# A nanobody against a Planctomycetia carboxypeptidase regulatory-like domain

A leucine on one strand of the target lies under three side chains of the starting nanobody's CDR2. Around it are small hydrophobic residues, two glutamates and a nearby acidic loop. The target is a carboxypeptidase regulatory-like domain-containing protein from Planctomycetia, possibly just one domain of it. Every structure and binding effect described here is predicted by computation, not measured.

Target sequence: MKTHRIIAAALGLFVLAGCSGNSPKTYSVSGKVALVGGDTQKLAGHHIEVALATDPTVRAAGVIGPDGTFSLETLHAGAVLKGVKEGQYQVRILPADEDDNGTKLKKPPIAAKHFKFESSGLSLQVPTTGDVNLELSPR

Starting nanobody: QVQLQESGGGLVQAGGSLRLSCVASGRTFGLYIVVWFRQAPGKERKFVAAILLSITEYAESVKGRFTISRDNAKNTVHLQMNSLKPEDTAVYYCHSIFYGGTPSYWGKGTQVTVSS

The predicted pose of the binder on its target:
Amino acid sequence: MKTHRIIAAALGLFVLAGCSGNSPKTYSVSGKVALVGGDTQKLAGHHIEVALATDPTVRAAGVIGPDGTFSLETLHAGAVLKGVKEGQYQVRILPADEDDNGTKLKKPPIAAKHFKFESSGLSLQVPTTGDVNLELSPR
Amino acid sequence: QVQLQESGGGLVQAGGSLRLSCVASGRTFGLYIVVWFRQAPGKERKFVAAILLSITEYAESVKGRFTISRDNAKNTVHLQMNSLKPEDTAVYYCHSIFYGGTPSYWGKGTQVTVSS
């Protein structure tokens, strides 16, 4: 069973309104997260998550790469859409216990404020103007 | 190579609960996205619930009754199904996409039967 066929069956067929416009409009969001005064590689494997300020149930997320790079994705009707719906977002770092290879991760060495949307001090507007650069304060 | 295995299905009375599990084994991939689908006899496969990291999504027919959750340490995703109805009777399949890309995988399915 292949991802393409299943995604098409789940999303494309369930988006059987026959219109390419049934999926929500999303905009590409990518960039880098950096740990100011620290080793950005310690962020790798952890997650970046965004929540729409006016409706926190609207979310997107991505995995932070070894160089701090990330791309955000949106879940819709059981399928993954690249990008993020339009709006103003609060940003948080969501610690992961393991990376995708099963390697244990230590808690990221960032200021505690960055773990919650309301205290993070980080935001972004979608659509973006180019790559997003986010700076995290160290612990 | 990755294998997905569903468990936790069975026969339950209407109003009862079941907890399904989808466990990945084989190569050391983390589960990135997991989707539960279900297929009743003679019907097309339908979306039930999905999880992308901490983000969850539910089909309207199961909102408030089903909860999807993730246990990364065990490379497992759960579907807690409460207040089950006869129309929830189906084979439930997990489907996953693993980070670092690429291939998607399907489980073999687990039967859920809800008697009235």

Numbering is sequential along each chain, without an antibody scheme. That leucine is the target's Leu75, touched by the binder's Ala50, Leu52 and Glu57. Each variant makes swaps in the current lead, initially the starting nanobody, and is compared with it. Swaps carry forward only when a variant becomes the lead.

1. G30Y ranks about level with the start, which stays the lead. In CDR1, Gly30 grazes target Asp100, whereas the tyrosine lies against target His47. The binder shifts and its Tyr99 loses Asp100, so the gain and loss may cancel.

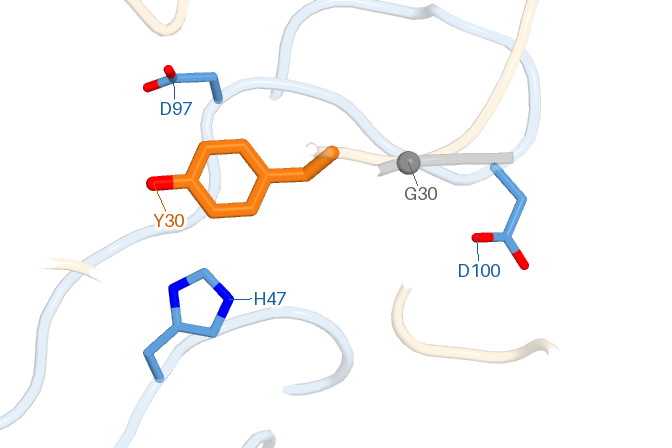
G30Y near target His47, Asp97 and Asp100, with the old side chain gray, the new one orange and target residues blue. The close-ups each come from a single predicted structure, whose polar contacts are dashed; the text counts only contacts that most of the models share.

2. Y32W, S54N, H95F and S104R together are expected to hurt. No reliable binding arrangement emerges. The swaps replace two hydrogen-bonding residues: Tyr32 in CDR1, bonded to target Glu73, and Ser54 in CDR2, bonded to target Glu49. Either could matter, though neither is isolated. The two CDR3 positions have no steady target contact in the lead.

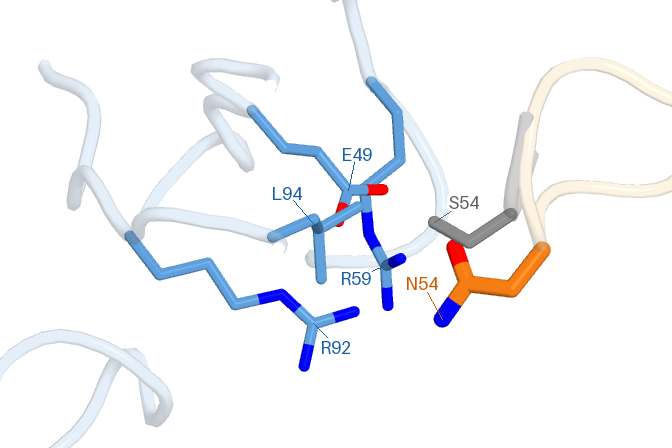
S54N with target Glu49, Arg59, Arg92 and Leu94.

3. A50K is predicted to destabilize the complex severely. The methyl group of Ala50 rests on target Leu75, and with lysine the binder cannot be placed with confidence. A long, charged side chain probably finds neither room nor a partner on this hydrophobic patch.

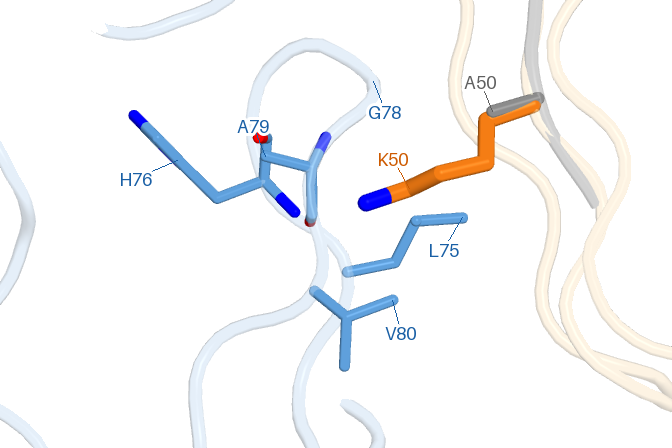
A50K laid onto the earlier pose, near target Leu75, His76 and Val80.

4. G30T, I51D, L52A and S104F rank lower as a set. Shortening Leu52 leaves only a glancing contact with target Leu75, and Asp51 loses the isoleucine's light touch there. Thr30 brushes the acidic loop, and position 104 stays off the target. The binder shifts, gaining contacts through Leu53 and Tyr99, but Ala50 leaves Leu75 and Tyr32 leaves target Val63 and Glu73. Thinner coverage of Leu75 is a plausible cause.

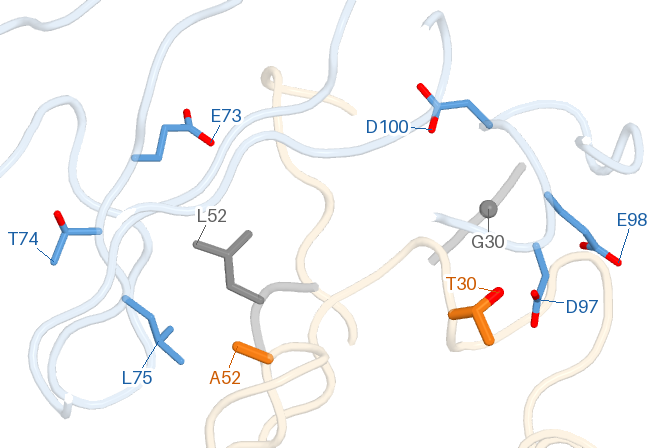
L52A and G30T with target Glu73, Leu75, Asp97, Glu98 and Asp100.

5. Y99I is predicted to stabilize the complex and becomes the current lead. In CDR3, the tyrosine touches target Val63 and Asp100, while isoleucine keeps only Val63 in a shifted pose. A compact aliphatic group may suit the valine better. In this lead, the binder's Tyr32 also rests against target Glu73 and Val80.

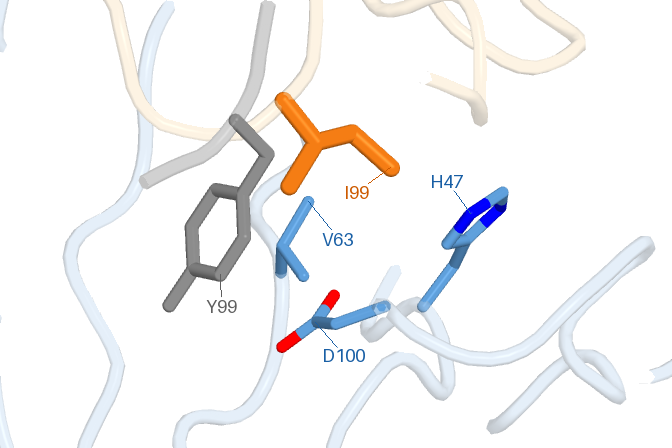
Y99I with target His47, Val63 and Asp100.

6. T102P ranks below the current lead. Neither residue at this CDR3 position holds a target contact, yet the binder docks differently. The contacts do not explain the result, though proline may restrict the loop's shape.

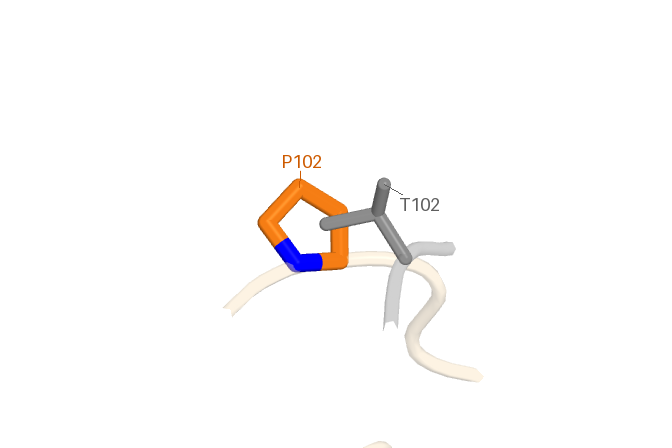
T102P with the old binder laid onto the new pose and no target residue close enough to draw.

7. I33W is expected to hurt badly. Ile33 of CDR1 sits against target Val80, whereas tryptophan meets target Leu75. The binder moves, Ala50 loses Leu75, and Tyr32 loses both target Val63 and its hydrogen bond to Glu73. New contacts from the binder's Leu31, Leu53 and Ile97 do not compensate. The indole seems too bulky for this position.

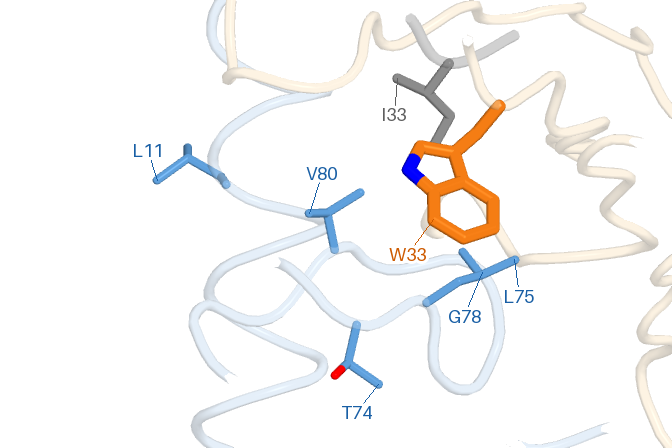
I33W with target Thr74, Leu75, Gly78 and Val80.

8. Y32H ranks far lower. Tyrosine spans target Val63, Glu73 and Val80 and hydrogen-bonds to the glutamate, while histidine holds no steady contact. As the binder shifts, its Ile33 gains target Leu75 and its Leu53 loses target Gly62. The shorter, more polar ring apparently cannot supply tyrosine's combination of packing and reach.

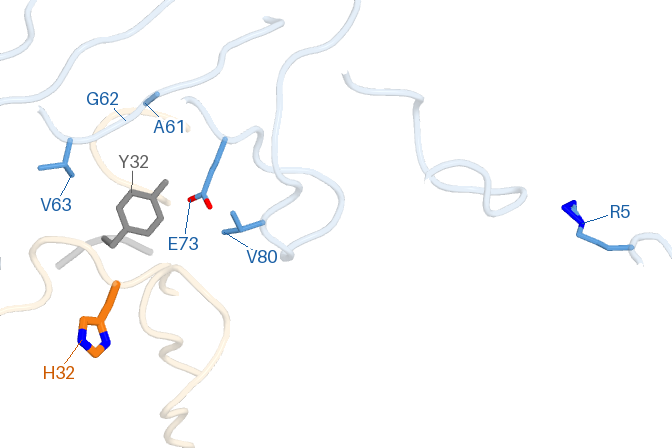
Y32H with target Val63, Glu73 and Val80.

9. L52T, I99P, G101S and T102L are predicted to destabilize the complex sharply. The model settles on no dependable pose. Two hydrophobic contacts are altered at once, Leu52 on target Leu75 and Ile99 on target Val63, while positions 101 and 102 have none to lose. No single swap can be blamed.

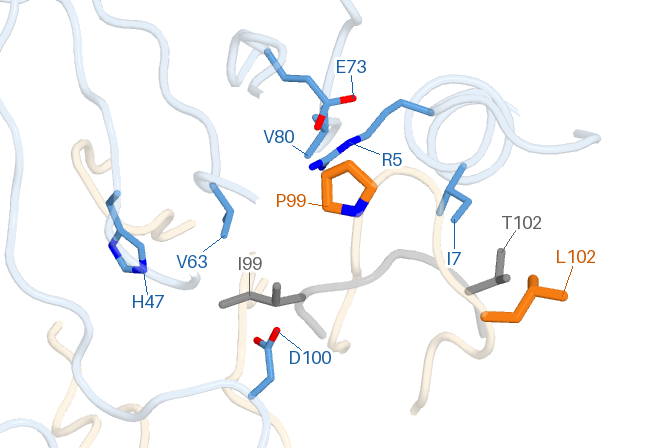
I99P and T102L laid onto the earlier pose, near target His47, Val63, Glu73 and Val80.

10. With Y32N, L52F, E57V and I99V, the design ranks much lower. Its placement is uncertain, and all four swaps replace contacting residues. Asparagine lacks the ring of Tyr32, and valine cannot reproduce the hydrogen bonds from the Glu57 side chain to the backbone of target Ala77 and Gly78. Phe52 adds bulk where the lead meets target Leu75, and Val99 shortens the reach toward target Val63.

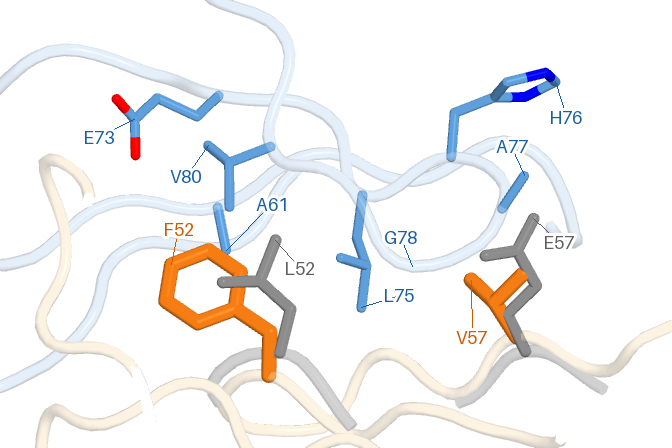
E57V and L52F with target Leu75, His76, Ala77 and Gly78.

11. V35Y, S54D, I99Y and T102A are expected to hurt greatly. No trustworthy pose is found. Val35 in CDR1 lies against target Gly78, where a tyrosine may not fit, and Asp54 would bring a negative charge up to target Glu49. The set also undoes the favorable swap at 99 and trims the noncontacting Thr102, so the causes cannot be separated.

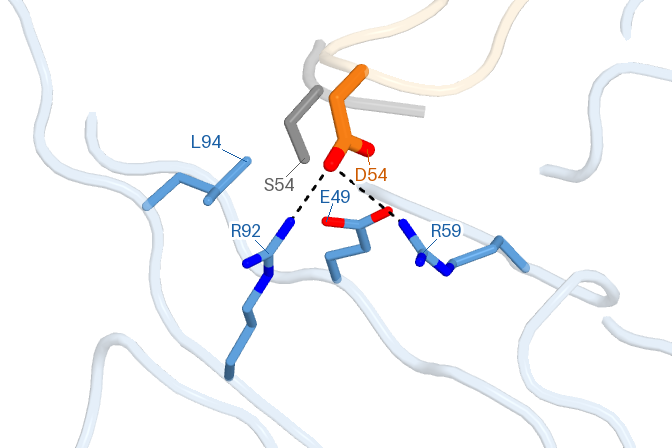
S54D with target Glu49, Arg59, Arg92 and Leu94.

12. Combining F29Y, S54W, I97M and G101M gives a far lower rank. The model cannot dock this variant convincingly. Of the replaced residues, only Ser54 holds a steady target contact. Tryptophan may crowd its partner, target Glu49, although the other swaps could disturb the shapes of CDR1 and CDR3.

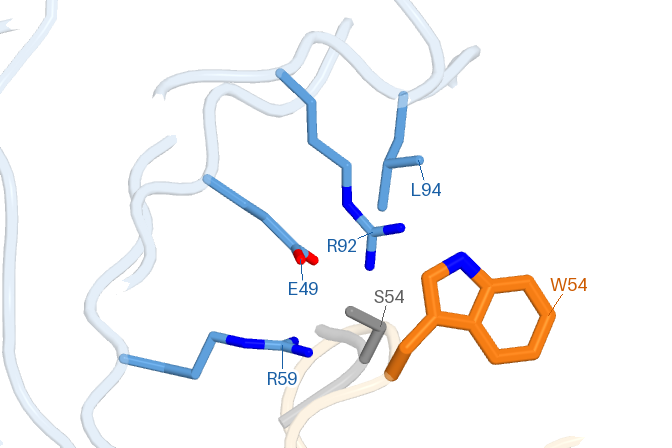
S54W laid onto the earlier pose, near target Glu49, Arg59, Arg92 and Leu94.

13. F29G is predicted to destabilize the complex strongly. Phe29 has no steady target contact, and the glycine merely skims target Glu98, Asp99 and Asp100. In the shifted pose, the binder's Leu31 takes up target Gly62 and Val63, and its Ile33 meets target Leu75. Tyr32 loses target Val63 and the Glu73 hydrogen bond, and Leu53 leaves target Ala61. The phenylalanine may support CDR1 from within in this lead.

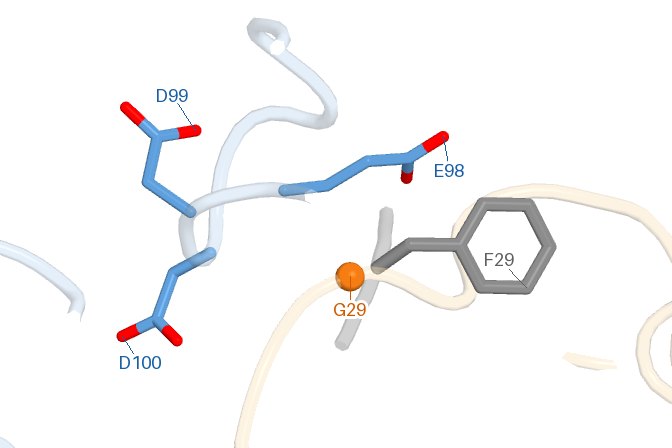
F29G with target Glu98, Asp99 and Asp100.

14. S54E, I55R, I97M and G101W together rank far below the current lead. No well-defined complex results. In CDR2, Glu54 would face the like charge of target Glu49, and Arg55 would replace a hydrophobic contact on target Arg59 and Ala60 with another positive charge. Repulsion is plausible, but the two CDR3 swaps, at noncontacting positions, may contribute.

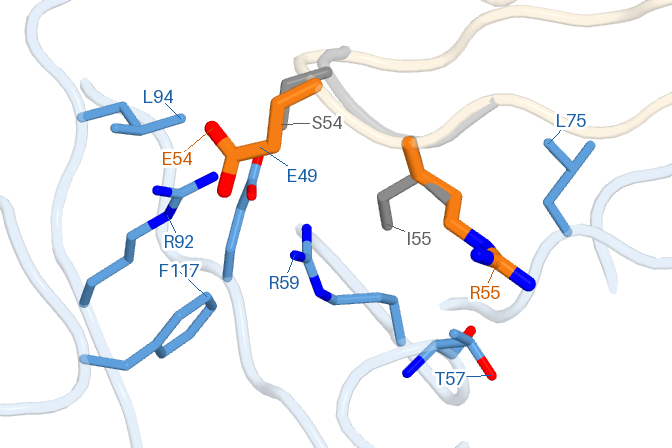
I55R and S54E laid onto the earlier pose, near target Glu49, Arg59 and Arg92.

15. G101D is expected to help and joins Y99I in the current lead. Gly101 in CDR3 has no steady contact, and the aspartate only brushes target Ile6 as the pose shifts. So faint a contact hardly explains the gain, which may come from a change in loop shape.

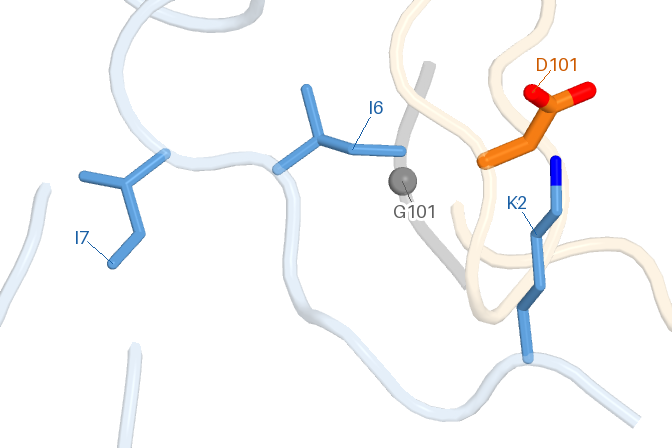
G101D with target Lys2, Ile6 and Ile7.

16. F29G, I33A, T56K and T102P rank higher, and all four enter the current lead. Thr56 in CDR2 only grazes target Leu75, whereas lysine forms a salt bridge with target Asp100. Ala33 retains just a light touch on target Val80, and positions 29 and 102 remain off the target. The shifted binder engages the acidic loop through its framework: Asp71 meets target Asn101, and Asn72 hydrogen-bonds with target Asp97 and Asp99. The salt bridge is an appealing explanation, but no variant isolates it. F29G and T102P each ranked lower alone in an earlier lead, so their effects seem to depend on context.

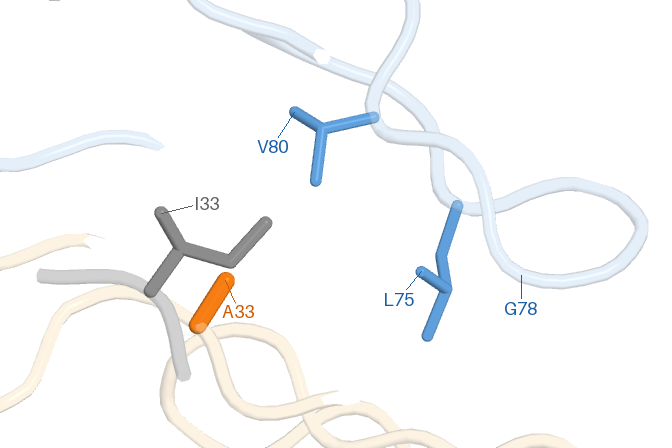
I33A with target Leu75, Gly78 and Val80.

17. G30S leaves the ranking essentially unchanged, and the current lead stands. Neither glycine nor serine holds a target contact at this CDR1 position, which fits the neutral result.

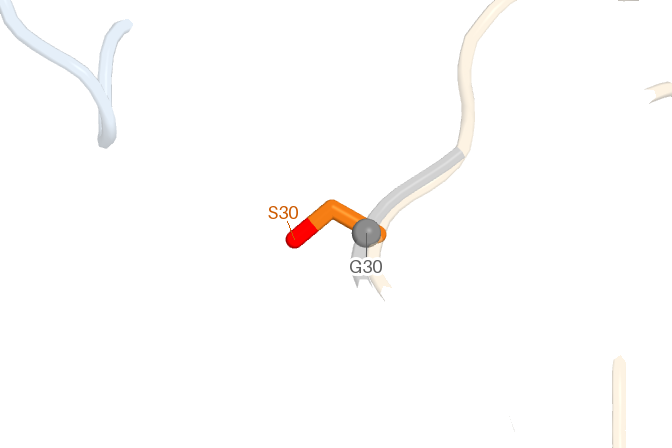
G30S, with no target residue close enough to draw.

The best design is variant 16, carrying F29G, I33A, T56K, Y99I, G101D and T102P. It ranks far above the start, and its interface is predicted with confidence.

Final nanobody: QVQLQESGGGLVQAGGSLRLSCVASGRTGGLYAVVWFRQAPGKERKFVAAILLSIKEYAESVKGRFTISRDNAKNTVHLQMNSLKPEDTAVYYCHSIFIGDPPSYWGKGTQVTVSS

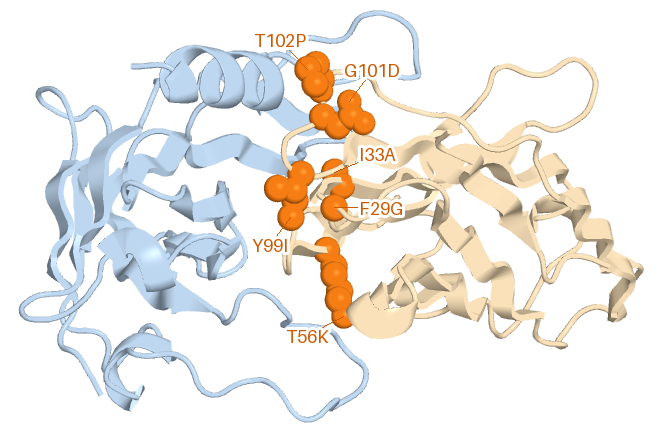
The final complex, with the target pale blue, the binder pale orange and side chains that differ from the start as orange spheres.

For this target, the predictions favor hydrophobic coverage of Leu75 and the neighboring strands. On the binder, that means a small Ala50, aliphatic Leu52, Leu53 and Ile55, and Ile99 against target Val63. Tyrosine is favored at 32, where it both packs on Val63 and hydrogen-bonds to target Glu73. Val35 and Phe47 cover the target's Ala77–Gly78 loop.

Polar contacts complete the modelled interface. The binder's Ser54 bonds to target Glu49 and its Glu57 to the backbone of that same loop, although neither was swapped alone. Lys56 and framework residues 69–72 engage the target's acidic loop, with binder Asp71 close to the like charge of target Asp99. Aspartate is favored at binder position 101 for reasons that remain unclear.

The predictions argue against lysine at 50, tryptophan at 33 and histidine at 32, and more tentatively against acidic or bulky residues at 54. Every variant seen to pull Tyr32 away from target Glu73 ranks lower, so even swaps off the interface are best judged by whether they preserve that contact.